Scientist: An arginine, the second of an adjacent pair, marks this site on a chemokine interleukin-8-like domain-containing protein from cichlid fish. The binder is an antibody Fv, numbered sequentially along each chain.

The target is: MKTLSLTVGLLLVLFTAVNSPDFCCFHFFDKRIPKANIVSIVKTHRQCSTPAFVIKTPRRLLCVKQTAEWAKEQFVNQKR

The starting binder is: VH: QVQLQESGPGLVKPSETLSLTCTVSGFSVAEFDWHWVRQAPGKGLEWLGVISILKKSHYNTPFTSRLTISVDTSKNQFSLKLSSVTAADTAVYYCARELNTNLDHWGQGTLVTVSS VL: EIVLTQSPDFQSVTPKEKVTITCRASQSVEDSLHWYQQKPDQSPKLLIKHASELESGIPSRFSGSGSGTDFTLTINSLEAEDAATYYCQQYYGLLDTFGQGTKLEIK

The two are predicted to dock like this:
């Protein structure tokens, strides 16, 4: 019973985090992404536990923290 | 914590379809990008393709017509199908997890032999 | 396609010596390059990330450097357990590619 109770609790936490409106990030890429590889940058929903940019490349979605200065600059320039 | 294990037939006949499954434990298959990489005996690593967190696949150019990578979230697995195999497809096949661009966890590999 | 060419293909090395392996890309990949180690009969193991960042748990005798097209993996004091094949891998383009590998053997 302890194992079942713990598993249910973990699933509920994961379910609420994953099913927040739109997409939330839990693992963050901490390197600069080459400008040539940036297709788009969007912000995650404000209810996500960590504010993030979701950066689309030709192949990947990468999560970057909104504190990254290079990413903030690219976000502003692309939204223009 | 993350463990990957390849499974499937070790012997496949020419012209048939090679079918492999990677079983994932430790995390949900829905949370990462997943790769297949192979290595022919005595040769180097050859990247086959990836299925992304958005369930979009990208395949190495020589394999675009023969390779399918798919994910089954209910079984926490992803799979490879390679059609019309020849002896050149004999290799050890590895599954791997991508975390932030790097392949940080690999399965132990499974040898698939293509022979009559 | 981005081609990665490693040098040398093979090197017989003496313990405690410094070993240098190079990887050259056919076009700039900036710092989007990883190094892997594969010991005989084992799966590849991530060694260096993003050209120069040592993966957790990897001994500090390993280091990586370079950007653009020219990259180097260095083993500063070779140990017997470092006998393996080393691969570079780029993640800059749409499709990943591996170098052909560099095999190190102990004299």
């Amino acid at each position: 019973m302890k194992t079942l109770s713990l598993t249910v609790g973990l699933l509920l936490v994961l379910f609420t985090a994953v099913n927040s409106p739109d997409f939330c990030c839990f693992h963050f890429f901490d390197k600069r992404i080459p400008k040539a590889n940036i297709v788009s940058i969007v912000k995650t929903h404000r209810q996500c536990s960590t504010p993030a940019f979701v950066i689309k490349t030709p192949r990947r979605l990468l999560c970057v923290k909104q504190t990254a200065e290079w990413a903030k600059e690219q976000f502003v320039n692309q939204k223009r | 914590q993350v463990q990957l294990q390849e499974s499937g037939p070790g012997l496949v006949k020419p012209s048939e379809t090679l079918s492999l499954t990677c079983t994932v434990s430790g995390f949900s298959v829905a949370e990462f990008d997943w790769h297949w990489v192979r290595q022919a005996p005595g040769k180097g690593l050859e990247w086959l393709g990836v299925i992304s967190i958005l369930k979009k696949s990208h395949y190495n150019t020589p394999f675009t017509s023969r390779l399918t990578i798919s994910v089954d979230t209910s079984k926490n697995q992803f799979s490879l199908k390679l059609s019309s195999v020849t002896a050149a497809d004999t290799a050890v096949y590895y599954c791997a997890r991508e975390l932030n661009t790097n392949l940080d966890h690999w399965g132990q590999g499974t040898l698939v032999t293509v022979s009559s | 396609e981005i081609v990665l060419t490693q040098s040398p293909d093979f090197q017989s090395v003496t313990p405690k010596e410094k070993v240098t392996i190079t990887c050259r890309a056919s076009q700039s990949v900036e710092d989007s390059l990883h190094w892997y180690q594969q010991k005989p009969d084992q799966s590849p193991k991530l060694l260096i990330k993003h050209a120069s960042e040592l993966e957790s748990g990897i001994p500090s005798r390993f280091s990586g450097s370079g950007s653009g097209t020219d990259f180097t993996l260095t083993i500063n004091s070779l140990e017997a357990e470092d006998a393996a094949t080393y691969y570079c891998q780029q993640y800059y383009g749409l499709l990943d590619t591996f170098g052909q590998g560099t095999k190190l053997e102990i004299k």

Colleague: That is target R60. It and its neighbour R59 start out salt-bridged to VH E98 and VL D96. All structures and binding effects here are computed, not measured, and may be mistaken.

Scientist: Does VH H35W/VL E53D make the binder stickier?

Colleague: Yes, it is predicted to be stickier, and becomes the reference, our best design so far. In CDR-L2, the shorter D53 keeps the salt bridge to target K31 and no longer crowds the like-charged target D30. In CDR-H1, W35 only grazes the arginines, while VH D33 gains a bridge to target R59. This step cannot separate the two mutations.

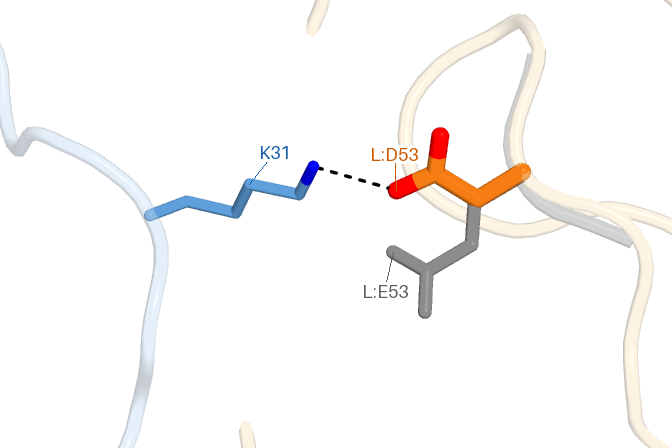
VL E53D near target K31, with the old binder overlaid on the new pose, the old side chain gray, the new orange and the target blue. These views use one predicted model apiece and draw its polar contacts as dashes; the text goes by what most predictions agree on, which may be fewer bonds.

Scientist: Against that reference, does VL E30Y/Y91Q improve binding?

Colleague: No, predicted binding declines sharply. E30 in CDR-L1 lay against target P34, and Y91 in CDR-L3 hydrogen-bonded through its backbone to target R60. The variant has no reliable placement, so its contacts are unknown.

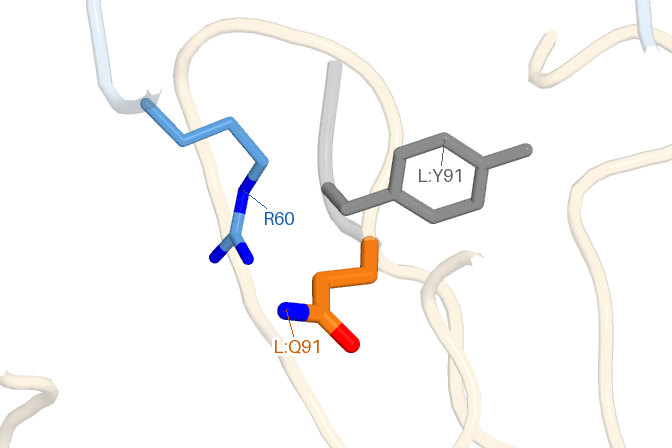
VL Y91Q beside target R60.

Scientist: Does VH T101S/VL D96E weaken the binder?

Colleague: Yes, it is modelled as far weaker, with an uncertain pose. T101 in CDR-H3 rested on target F29 and R60, and D96 in CDR-L3 bridged to that arginine. Both mutations are conservative, which suggests a tight fit at one position or both.

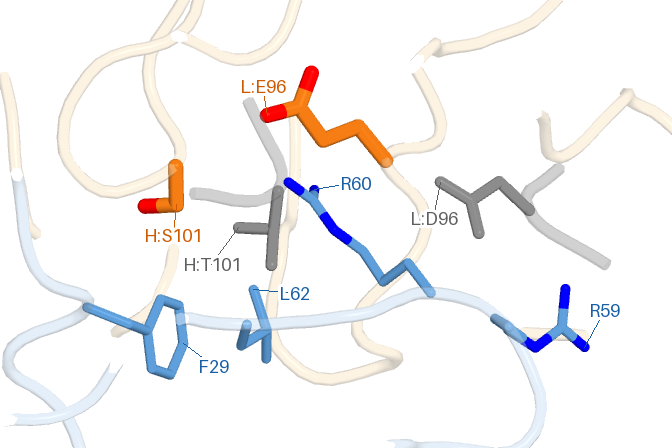
VH T101S/VL D96E among target F29, R59, R60 and L62.

Scientist: Is VL Y91S stickier?

Colleague: No, it is predicted to be much less sticky, and cannot be placed reliably. Serine retains the backbone that bonded to target R60, so that contact alone does not explain the loss.

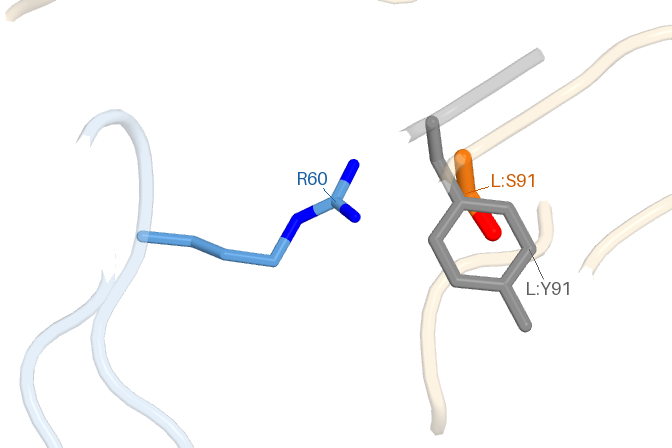
VL Y91S beside target R60.

Scientist: Does VL H50E improve on the reference?

Colleague: No, computed binding falls steeply. This CDR-L2 histidine lay against target F29 and K31. Glutamate still touches K31, but loses F29 and puts negative charge near target D30, a likely repulsion. The bridge from VH D33 to target R59 also goes.

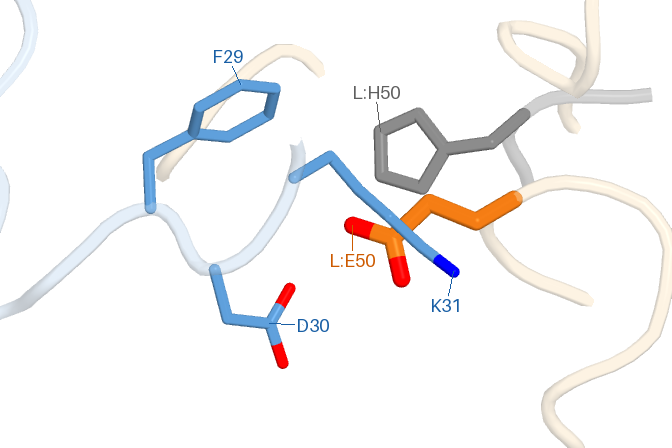
VL H50E with target F29, D30 and K31.

Scientist: Does VH T101D make a weaker binder?

Colleague: Yes, far weaker in the prediction, with no dependable pose. An acid near target R60 sounds attractive, but threonine also touched target F29, and burying a charge beside that ring may be costly.

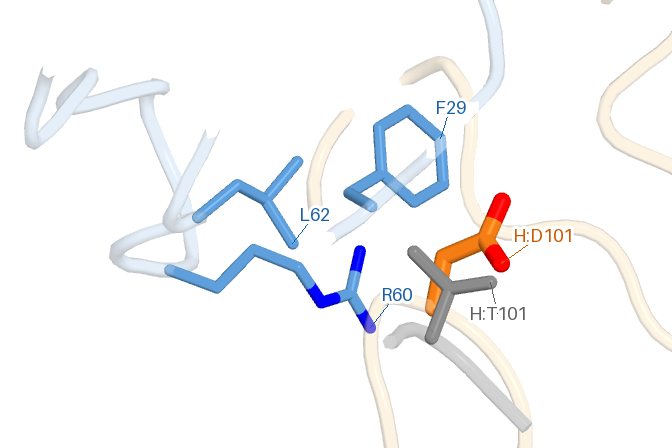
VH T101D overlaid on the earlier pose, with target F29, R60 and L62.

Scientist: Does VH T101V/VL D96S add stickiness?

Colleague: No, predicted stickiness drops greatly, and the pose is unresolved. Valine keeps threonine's shape without its hydroxyl, while serine removes the charge that paired with target R60. Either could be responsible.

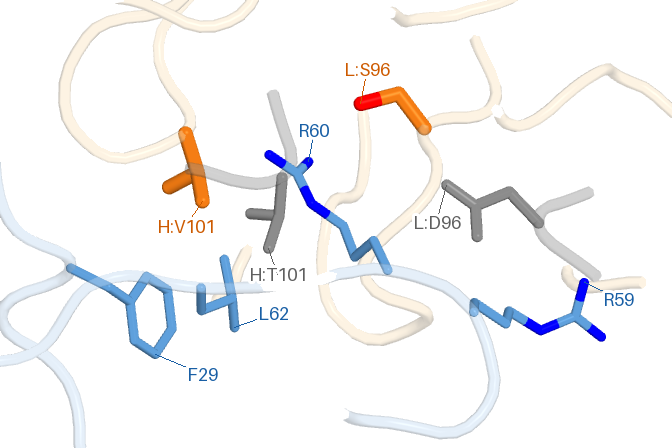
VH T101V/VL D96S among target F29, R59, R60 and L62.

Scientist: Is binding improved with VL E30V/H50W?

Colleague: No, it is expected to decline heavily. Tryptophan may be too bulky where histidine met target F29 and K31, but valine also replaces the residue against target P34, and no trustworthy structure settles it.

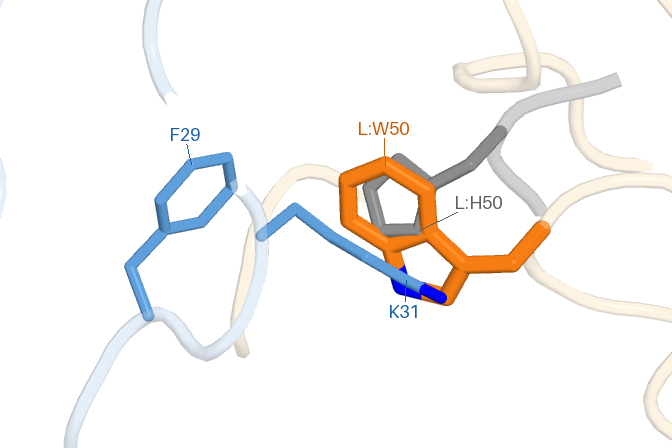
VL H50W beside target F29 and K31.

Scientist: Does VH N100P/VL D53T weaken binding?

Colleague: Yes, predicted binding is much weaker, and placement is unclear. N100 in CDR-H3 hydrogen-bonded to the backbone of target F28 and touched F29. Proline's side chain cannot make that bond, and threonine cannot replace the salt bridge to target K31.

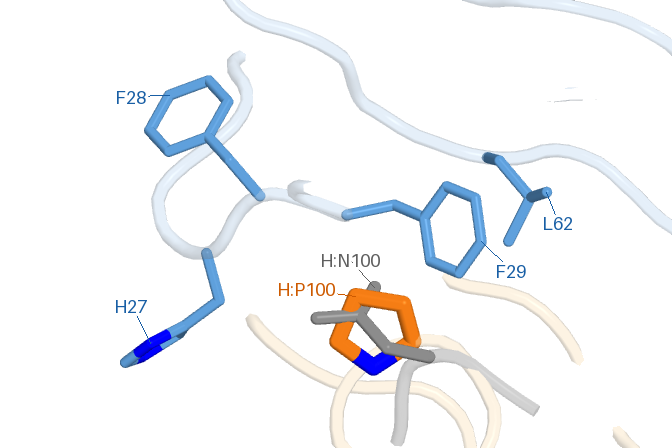
VH N100P with target H27, F28 and F29.

Scientist: Does VL Y91L make it stickier?

Colleague: No, it is modelled as far less sticky, without a settled pose. Hydrophobic bulk alone apparently cannot replace the tyrosine beside target R60 in this reference.

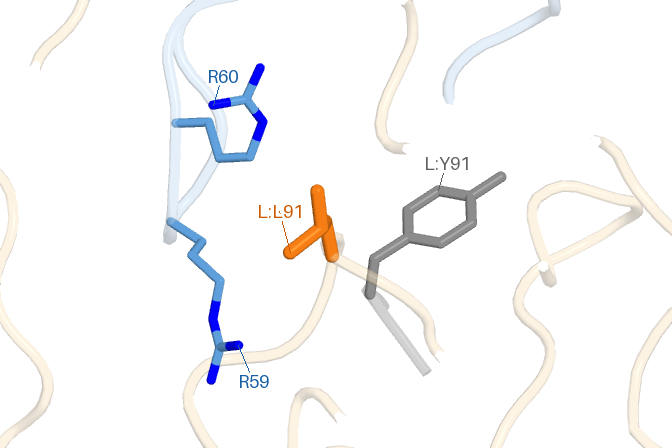
VL Y91L near target R59 and R60.

Scientist: Does VH K56E/L99G bind better than the reference?

Colleague: No, computed binding is far worse, and the new contacts are unknown. Reversing the CDR-H2 charge near the target's own K56 looks helpful. However, glycine removes the CDR-H3 side chain that lay on target H27 and may loosen the loop.

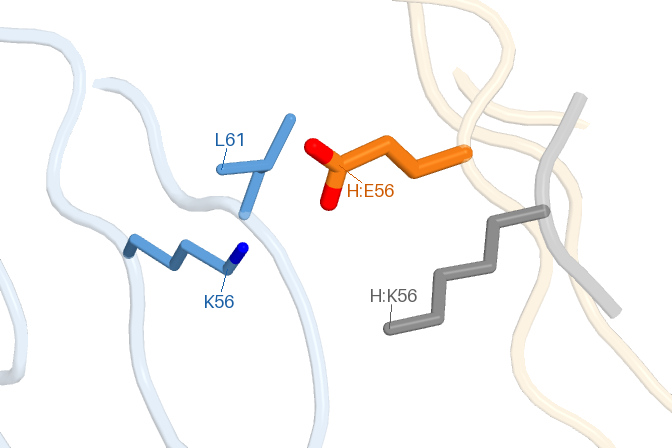
VH K56E near target K56 and L61.

Scientist: Is VH T101D/VL L94E a weaker binder?

Colleague: Yes, it is predicted to be far weaker, with no reliable pose. Acids replace the threonine against target F29 and R60 and the CDR-L3 leucine against target P58. T101D is damaging alone, so L94E's share is unknown.

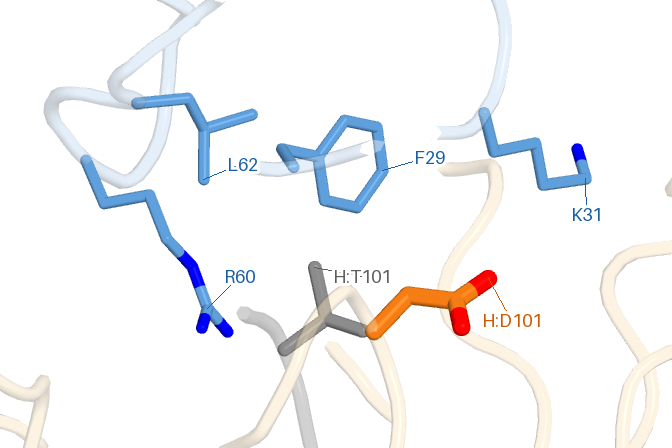
VH T101D with target F29, K31, R60 and L62.

Scientist: Does VH D33I increase stickiness?

Colleague: No, modelled stickiness plunges, leaving the pose in doubt. This CDR-H1 aspartate bridged to target R59. Losing the charge may matter, or a branched hydrophobe may fit poorly among polar neighbours.

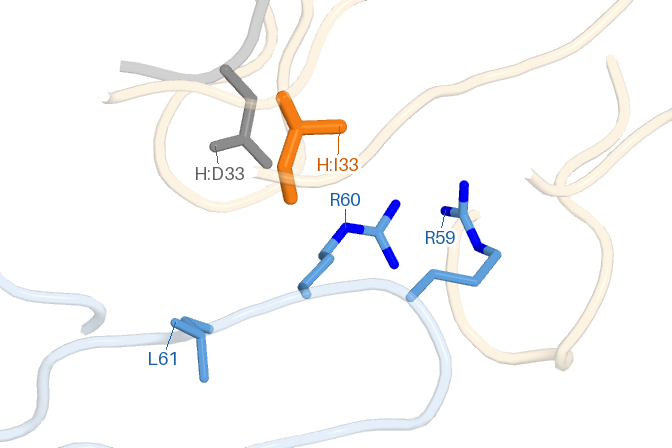
VH D33I near target R59, R60 and L61.

Scientist: Does VH L99Q/VL Y91E improve binding?

Colleague: No, predicted binding declines greatly. The leucine on target H27 turns polar, and the tyrosine beside target R60 turns acidic. With both changed and no credible pose, neither can be singled out.

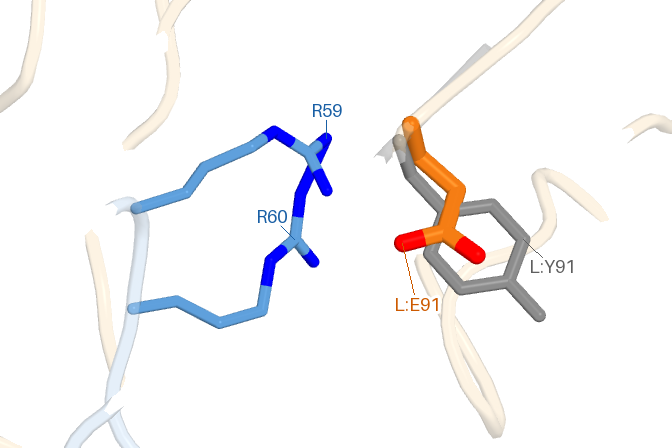
VL Y91E near target R59 and R60.

Scientist: Does VL G93P/L94F weaken it?

Colleague: No, expected binding is about unchanged, so the reference stays. In CDR-L3, glycine only brushed target R59, and proline brushes target N37 and P58. Phenylalanine gives up leucine's contact with P58, while VL L95 settles against target R59, perhaps compensating.

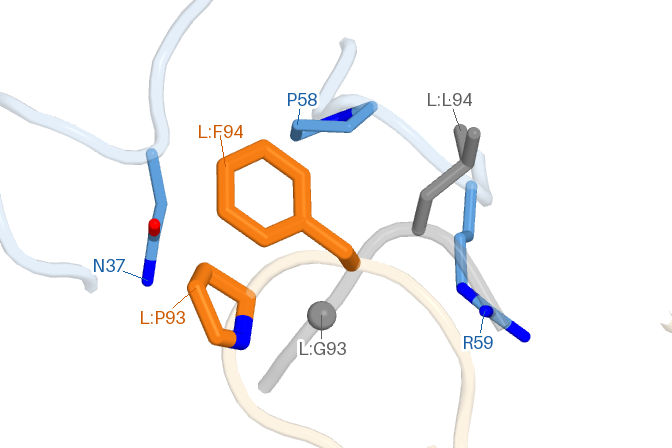
VL G93P/L94F with target N37, P58 and R59.

Scientist: Does the reversal VH W35H make it stickier?

Colleague: Yes, it is predicted to be stickier and becomes the reference. Only VL E53D now differs from the start, so it seems to account for the first gain. Both tryptophan and histidine merely skim the target, but VL L94 now rests against target R59 and bonds to it through its backbone. That may outweigh two lost salt bridges, VH D33 to target R59 and VL D96 to target R60. VH K56 also no longer crowds target K56.

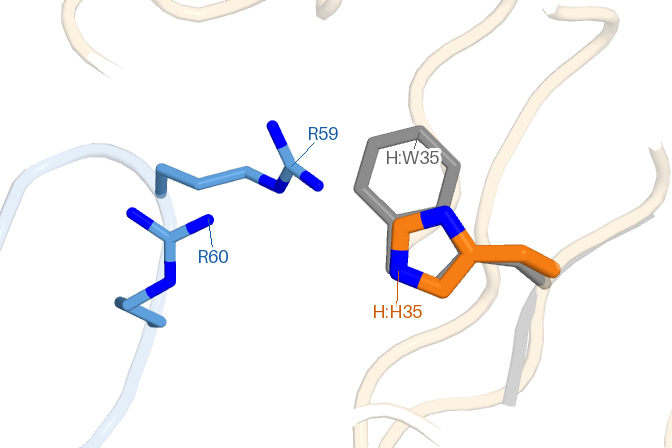
VH W35H near target R59 and R60.

Scientist: Does VH L99Y improve on this reference?

Colleague: No, computed binding declines. Tyrosine stays against target H27 and adds hydrogen bonds to the backbone of target F26 and H27, but VH N100 loses its bond to target F28. That seems a poor trade.

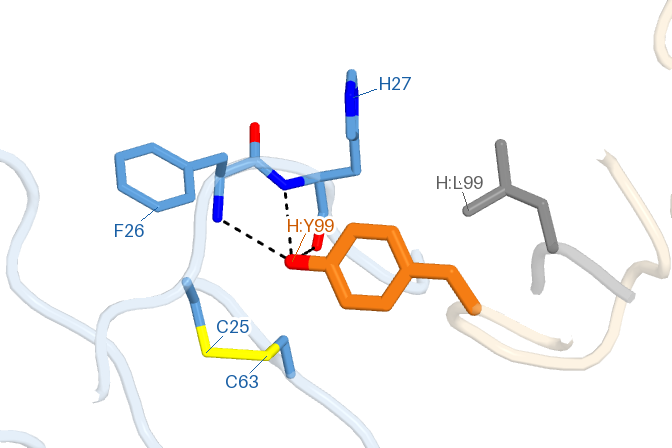
VH L99Y with target C25, F26, H27 and C63.

Scientist: Does VH H58F/VL Y91S make a weaker binder?

Colleague: No, the prediction is a stronger one, and both mutations are kept. F58 in CDR-H2 lies against target R59 as histidine did, and S91 keeps the backbone bond to target R60, while VH T101 leaves target F29. These contacts do not explain the gain. Y91S was very harmful alongside VH W35 and H58, so its effect probably depends on its surroundings.

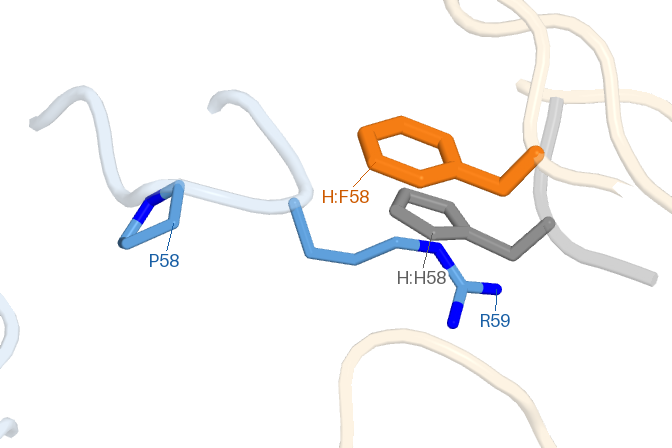
VH H58F beside target P58 and R59.

Scientist: Which design is best overall?

Colleague: The one carrying VH H58F and VL E53D/Y91S. It has a confidently modelled interface and is predicted to bind far better than the start.

Its sequence is: VH: QVQLQESGPGLVKPSETLSLTCTVSGFSVAEFDWHWVRQAPGKGLEWLGVISILKKSFYNTPFTSRLTISVDTSKNQFSLKLSSVTAADTAVYYCARELNTNLDHWGQGTLVTVSS VL: EIVLTQSPDFQSVTPKEKVTITCRASQSVEDSLHWYQQKPDQSPKLLIKHASDLESGIPSRFSGSGSGTDFTLTINSLEAEDAATYYCQQSYGLLDTFGQGTKLEIK

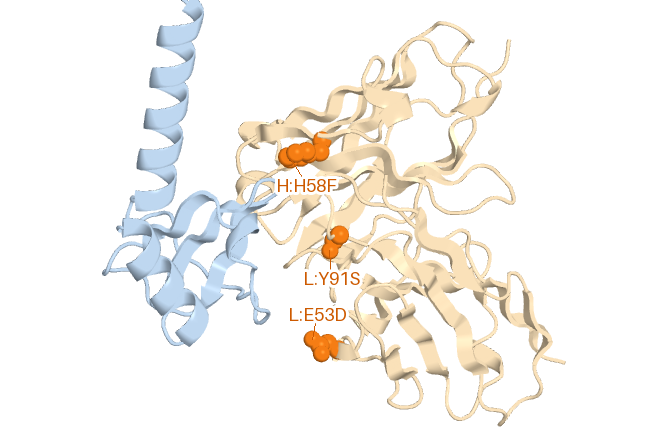
The final complex, with the target pale blue, the binder pale orange and side chains that differ from the start as orange spheres.

Scientist: What does this target want from a binder?

Colleague: The predictions favor acids facing its arginines: VH E98 for both R59 and R60, and VL D96 for R59. Around them go the aromatic VH F58, the small, uncharged VH T101, and backbone hydrogen bonds from VL S91 and L94.

Along the target's aromatic loop, they favor VH F32 and L99 against H27, the amide of VH N100 on the F28 backbone, VL H50 against F29, and the short acid VL D53 for K31. Hydrophobic VH I53 and L54 cover target F23 and L61.

They disfavor acids at VH 101 or VL 50, isoleucine at VH 33, tryptophan at VH 35 and tyrosine at VH 99. Replacing the tyrosine at VL 91 is favored only as serine, together with VH H35 and F58.